Ranking minibinder mutants against an AbrB/MazE/SpoVT family protein

The target is an AbrB/MazE/SpoVT family DNA-binding domain-containing protein from Priestia.

Target sequence: MKATGIVRKIDKLGRIVIPKEVIKKLNIEANSTLLEVKIEDEKIILEKYDVPPRVCAVTGEVSHENKIYEGDICLSPKGAYALYSQIVQENWDKIKREKAKNGL

Starting binder, the first template: NSPEEEALAQARIYETLDRAADFLKKARQKVDNGELLDAEETVSVARSVAKELAENAKIADLDDDILLIIRAVNRANRMAVRLALDDKARQ

Backbone model:
């Protein structure tokens, strides 16, 4: 832990200014970087918060282009295509045979 | 609609589903092998299938399992179109 020697007062609304030197040193970008606020004993700890990547449930692909579908399943475009095409392949021939035998 | 009209529409739906399933199987093999989908062909097939299924479904008396397969085919075709268009944009 390195001391910066910088002291700041918290205001009525609970706001504190993080010094520009700290922001620059830690590569914090305004309106982009997320910080998680933690409490440890008598300390307030601010840590960079990383958003977990979306992983395709079918292919294992990791991409920000993956989408969340009904039932909270994360799929890449390729994974979504694979899933729906498999449903058609496995079920249509079965259903067609059943209806032909029953005169439908 | 008459029983004859309903039966004809049902037969057309079955024919359309057969063609769609065959196309999806071939397209899936291309995707699995890393091959590109032809965007114009894929869009044309998807539009034709959706139109034929929608028109004949208004006439035919369809069971729920057929309606579910129609939905799955249309969703698979929409994904295939997206993949084909994404591939074309990268070329």
């Amino acid at each position: 832990m390195k001391a910066t020697g910088i002291v700041r007062k918290i205001d009525k609304l609970g706001r504190i200014v993080i010094p520009k030197e700290v922001i620059k040193k830690l590569n914090i970008e305004a309106n982009s970087t997320l910080l998680e606020v933690k409490i440890e004993d008598e300390k307030i700890i601010l840590e960079k918060y990383d958003v977990p990547p979306r992983v395709c449930a079918v292919t294992g692909e990791v991409s920000h282009e993956n989408k969340i579908y009904e039932g909270d399943i994360c799929l890449s475009p390729k994974g979504a295509y694979a899933l729906y095409s498999q449903i058609v392949q496995e079920n249509w021939d079965k259903i067609k045979r059943e209806k032909a035998k029953n005169g439908l | 609609n008459s029983p004859e009209e309903e039966a004809l529409a049902q037969a057309r739906i079955y024919e359309t589903l057969d063609r769609a399933a065959d196309f999806l199987k071939k397209a899936r093999q291309k995707v699995d092998n890393g091959e590109l989908l032809d965007a114009e062909e894929t869009v044309s097939v998807a539009r034709s299938v959706a139109k034929e299924l929608a028109e004949n479904a208004k006439i035919a008396d369809l069971d729920d399992d057929i309606l579910l397969i129609i939905r799955a085919v249309n969703r698979a075709n929409r994904m295939a179109v997206r993949l084909a268009l994404d591939d074309k944009a990268r070329q």

All structures and outcomes here are computed predictions, and none has been measured.

1. Problem: How does D18E+D65Y, in binder helices 1 and 3, compare with the template? Solution: It ranks worse. Neither design has a reliable pose, so contacts cannot explain the effect of a longer acid and a new aromatic ring.

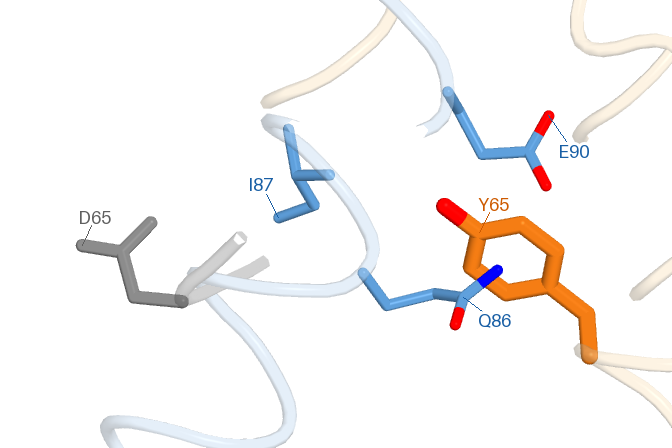
D65Y, with the binders superposed, near target Gln86, Ile87 and Glu90 (old side chain gray, new orange, target residues blue). Only one of the repeated predictions is pictured each time, with dashes for its possible hydrogen bonds; the description keeps to bonds found in a majority of the models.

2. Problem: What does D65E+I69W do in helix 3? Solution: Predicted binding is weaker. Both side chains grow, but the binder's placement stays too uncertain to suggest a cause.

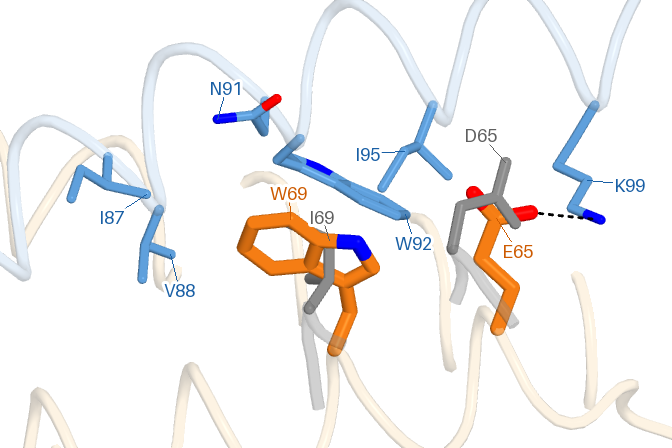
I69W and D65E near target Val88, Asn91, Trp92 and Ile95.

3. Problem: Does A72I+A76W, enlarging two helix 3 alanines, help? Solution: No, the mutant ranks worse. The added hydrophobic bulk yields no dependable interface to interpret.

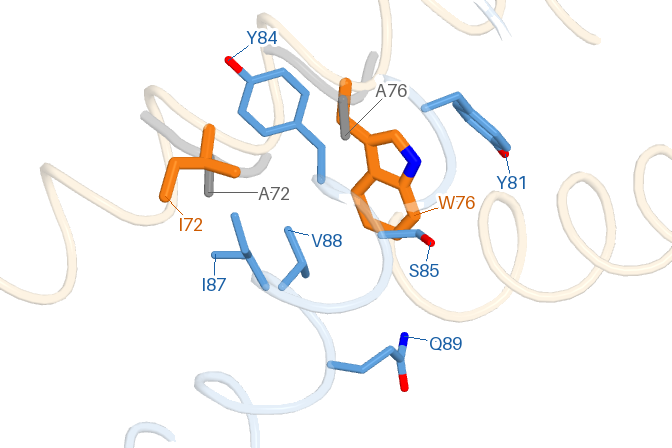
A76W and A72I near target Tyr81, Tyr84 and Val88.

4. Problem: What if D65V+V73W+A76L removes a charge from helix 3 and adds nonpolar surface? Solution: Modelled binding weakens, again without trustworthy contacts to say why.

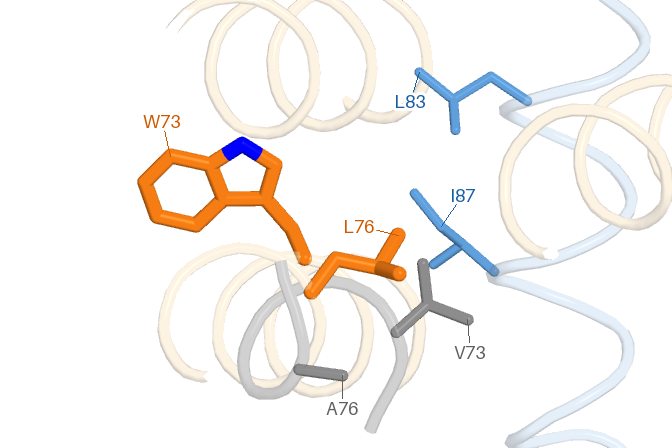
V73W and A76L, with the binders superposed, near target Leu83 and Ile87.

5. Problem: How does removing two negative charges with D18Q+D65A fare? Solution: It ranks worse. The pose remains unsettled, and the starting binder is still the template.

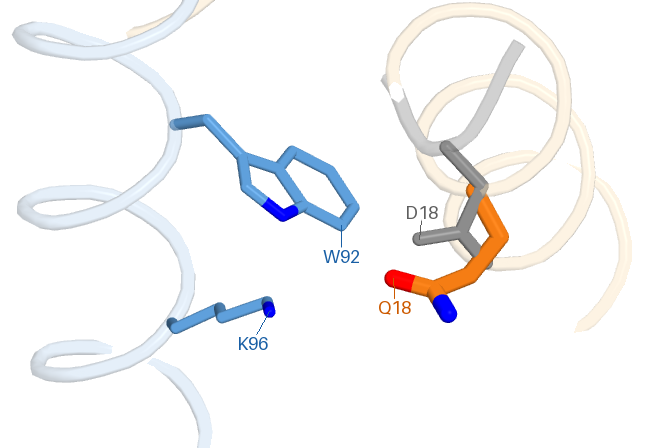
D18Q, with the binders superposed, near target Trp92 and Lys96.

6. Problem: What follows from I69M+A80V in helix 3? Solution: Predicted binding is far stronger, and this mutant becomes the template. A well-defined pose appears, with binder Met69 against target Val88, Asn91, Trp92 and Ile95, and binder Val80 against target Tyr81. Flexible methionine may fit this largely nonpolar patch better than branched isoleucine, though the two substitutions are not separated.

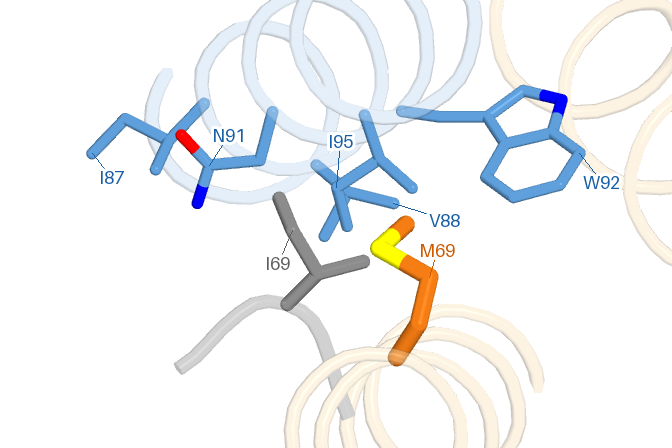
I69M near target Val88, Asn91, Trp92 and Ile95.

7. Problem: Where does L17R+M69I rank? Solution: Far worse, and the pose becomes uncertain. In the template, binder Leu17 on helix 1 and Met69 both touch target Trp92. A charge beside that ring, the return of isoleucine, or both may spoil the packing.

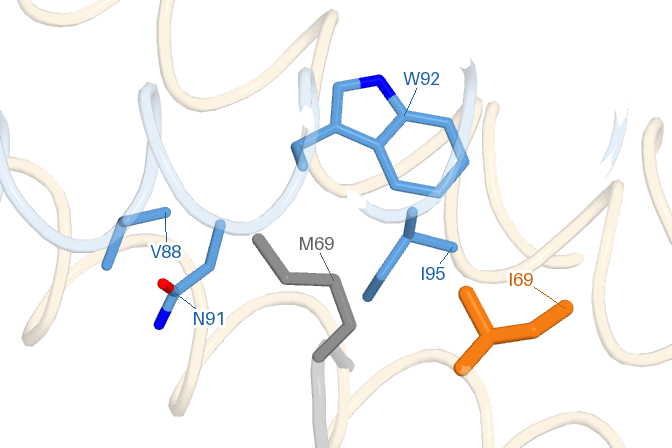
M69I, with the binders superposed, near target Val88, Asn91, Trp92 and Ile95.

8. Problem: What do the two tryptophans of D63W+L83W bring? Solution: Predicted binding is much weaker, with no reliable pose. In the template, loop residue Asp63 forms a salt bridge to target Lys99, while binder Leu83 on helix 3 meets target Pro77, Lys78 and Tyr81. Tryptophan cannot supply the charge pair and may be too bulky to replace the leucine.

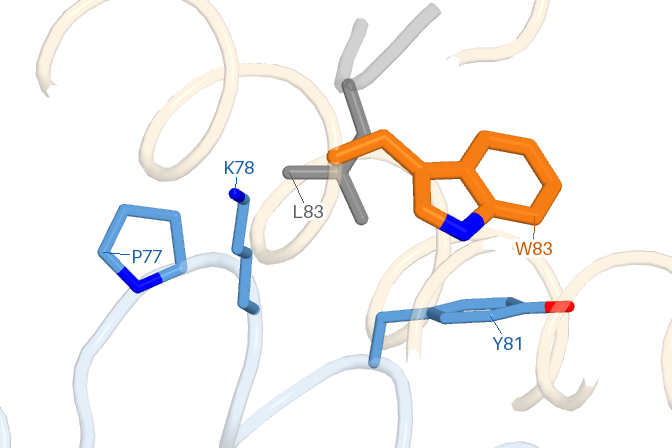
L83W, with the binders superposed, near target Pro77, Lys78 and Tyr81.

9. Problem: Does E6K+A72L move the ranking? Solution: It stays about level, so the template stands. Binder position 6, on helix 1, makes no lasting target contact either way. Binder Leu72 rests on target Tyr84, which alanine only grazes. Elsewhere, binder Asp65 gains target Ile95 and binder Ile66 loses target Lys99, so the changes may cancel.

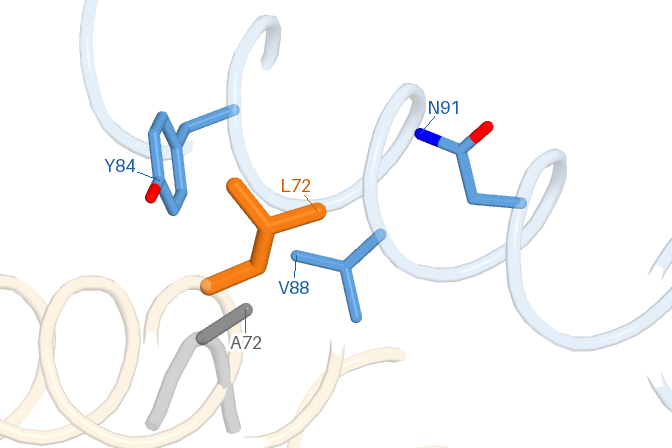
A72L near target Tyr84, Val88 and Asn91.

10. Problem: How does Y14I+A21V+V80A perform? Solution: It ranks better and becomes the template. On helix 1, binder Val21 presses against target Gln89 and Trp92, which alanine scarcely reaches, perhaps filling a gap. Binder positions 14 and 80 keep their respective target partners, Trp92 and Tyr81. Other contacts shift, with binder Ile66 gaining target Trp92 and binder Met69 losing target Val88, and no substitution can take sole credit.

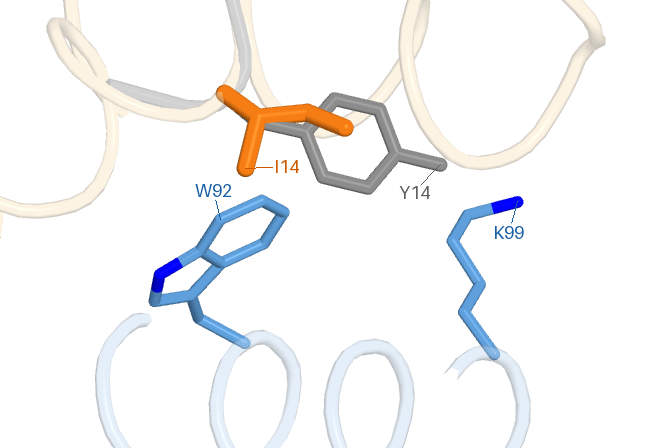
Y14I near target Trp92 and Lys99.

11. Problem: What is the effect of I14Y+A76P? Solution: The mutant ranks far worse and cannot be placed reliably. The template's Ile14 touches target Trp92, and its Ala76 touches target Tyr84. Proline lacks a backbone amide hydrogen and may distort helix 3, making it the likelier cause.

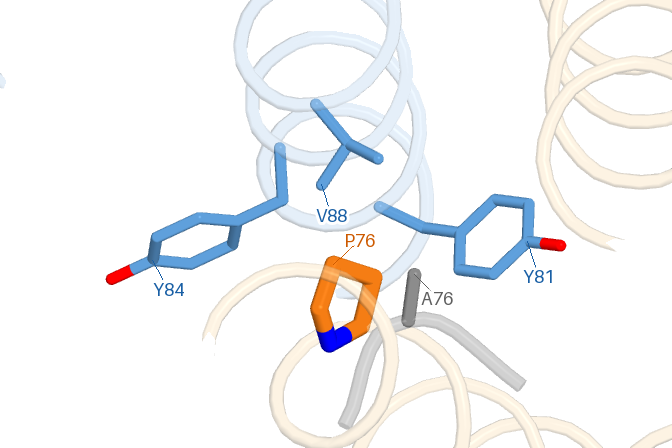
A76P near target Tyr81, Tyr84 and Val88.

12. Problem: What about I14Y+K51R? Solution: Predicted binding is essentially unchanged, and the template stays. Binder Tyr14 lies against target Trp92 as isoleucine does, while binder position 51, on helix 2, has no steady partner before or after. This supports blaming proline in mutant 11.

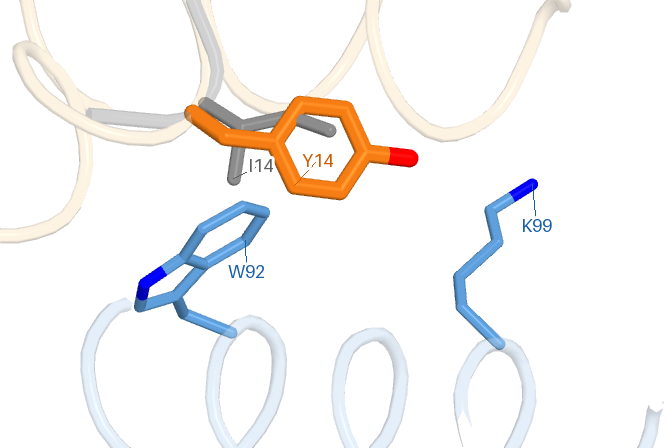
I14Y near target Trp92 and Lys99.

13. Problem: How does helix 3 take M69L+L83A? Solution: The mutant ranks worse. Binder Leu69 keeps methionine's contacts with target Asn91, Trp92 and Ile95. Binder Ala83 retains target Lys78 but loses Pro77 and Tyr81, suggesting that alanine is too short to cover this patch.

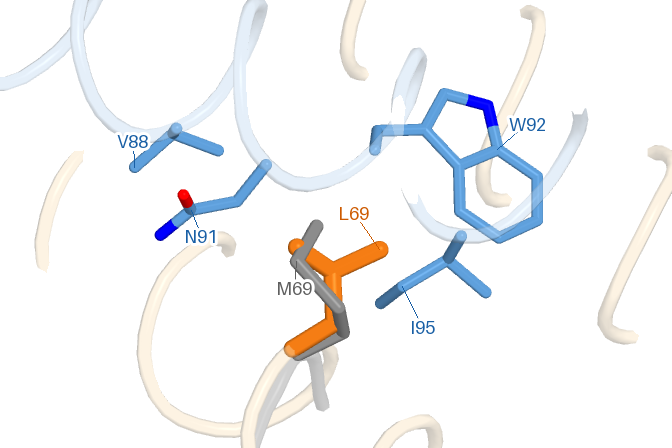
M69L near target Val88, Asn91, Trp92 and Ile95.

14. Problem: Where does I14Y+M69L land? Solution: About even with the template, which is retained. Binder Leu69 again keeps methionine's partners, and binder Tyr14 reaches target Lys99 as well as Trp92. Although contacts also shift elsewhere, leucine appears tolerated, which points to L83A as the liability in mutant 13.

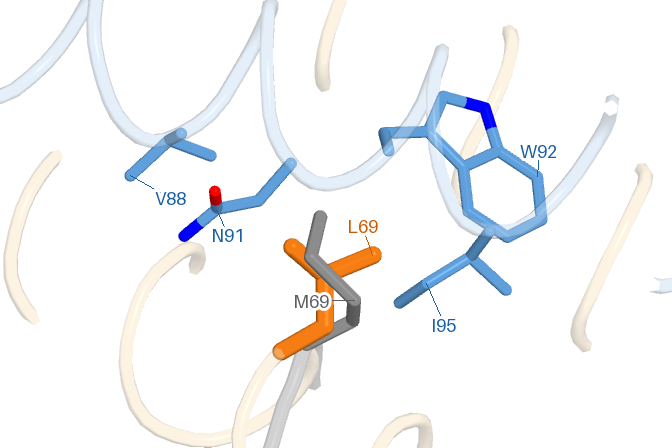
M69L beside target Val88, Asn91, Trp92 and Ile95.

15. Problem: What happens with K25E+D63S+M69V? Solution: Predicted binding is weaker. Binder Glu25, on helix 1, adds a hydrogen bond to target Gln89, but binder Ser63 gives up the salt bridge to target Lys99. Binder Val69 holds only target Trp92, losing Asn91 and Ile95, and the bridge from binder Asp87 to target Lys78 also goes. These losses probably outweigh the new bond.

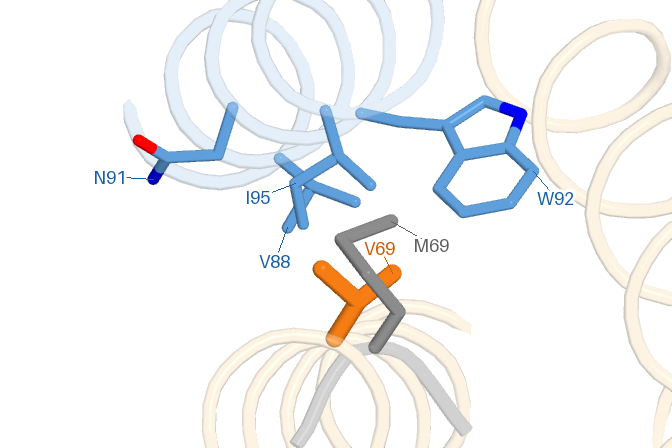
M69V near target Val88, Asn91, Trp92 and Ile95.

16. Problem: Does I14Y+I66V make a difference? Solution: It ranks much the same and is not carried forward. On helix 3, binder Ile66 sits against target Trp92 and Lys99, whereas valine merely brushes target Ile95 and Lys99. Binder Tyr14 picks up target Lys99, which may compensate.

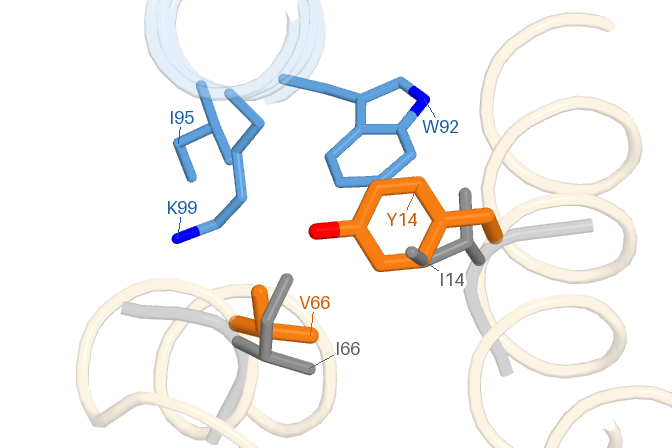
I66V and I14Y near target Trp92, Ile95 and Lys99.

17. Problem: What does L24H+D32L do on helix 1? Solution: Predicted binding is stronger, making this the template. Binder His24 keeps leucine's packing against target Tyr81 and adds a hydrogen bond to it. Binder Leu32 settles on target Ala82, a nonpolar partner that aspartate hardly meets. Binder Arg28 also trades packing for a hydrogen bond with target Ser85. Either substitution, or both, could account for the gain.

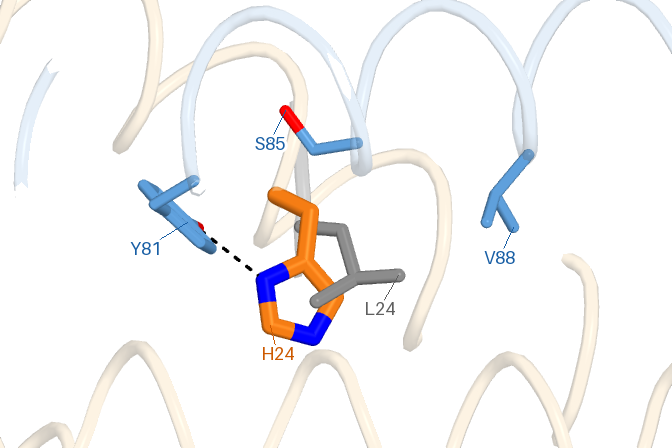
L24H near target Tyr81, Ser85 and Val88.

18. Problem: How does D18I+R75L, making two charged positions nonpolar, compare? Solution: It ranks far worse. Binder Ile18 still touches target Trp92 but loses aspartate's hydrogen bond to it and the salt bridge to target Lys96. Binder Leu75, on helix 3, keeps arginine's contact with target Tyr84, while binder Arg28 loses its hydrogen bonds to target Ser85 and Gln89. The missing polar contacts are a plausible cause, though neither substitution is tested alone.

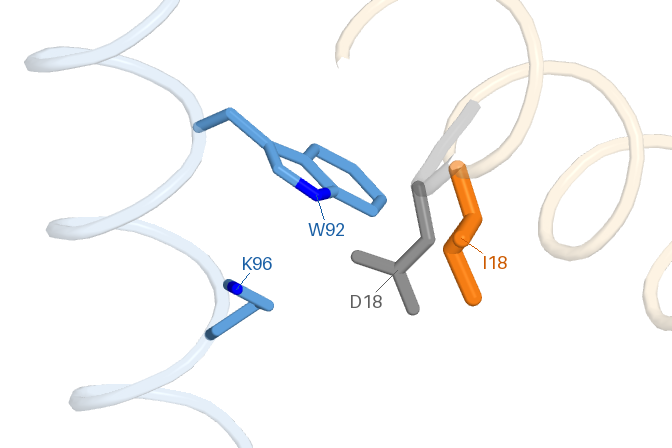
D18I near target Trp92 and Lys96.

The best design is mutant 17, which ranks far better than the start and carries Y14I+A21V+L24H+D32L+I69M.

Final sequence: NSPEEEALAQARIIETLDRAVDFHKKARQKVLNGELLDAEETVSVARSVAKELAENAKIADLDDDILLMIRAVNRANRMAVRLALDDKARQ

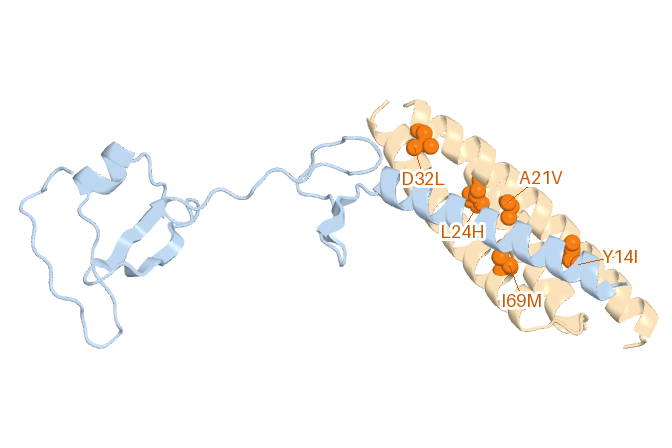
The final complex, with the target pale blue, the binder pale orange and side chains that differ from the start as orange spheres.

The predictions favor two binder helices lying along the target's helical stretch from Pro77 to Lys99. Around target Trp92, they favor nonpolar side chains: binder Leu17, Val21 and Met69, with leucine apparently acceptable at 69 and either isoleucine or tyrosine at 14. Around target Tyr81 and Ala82, they favor a hydrogen-bonding ring at binder position 24 and leucines at 32 and 83. Binder Asp18, Asp63 and Asp87 complete the modelled interface by pairing with target Lys96, Lys99 and Lys78, respectively.

Since substitutions come in groups, the cautions are inferences. The predictions argue against removing the binder's acids at 18 or 63, and against arginine at 17, isoleucine or valine at 69, proline at 76, and alanine or tryptophan at 83.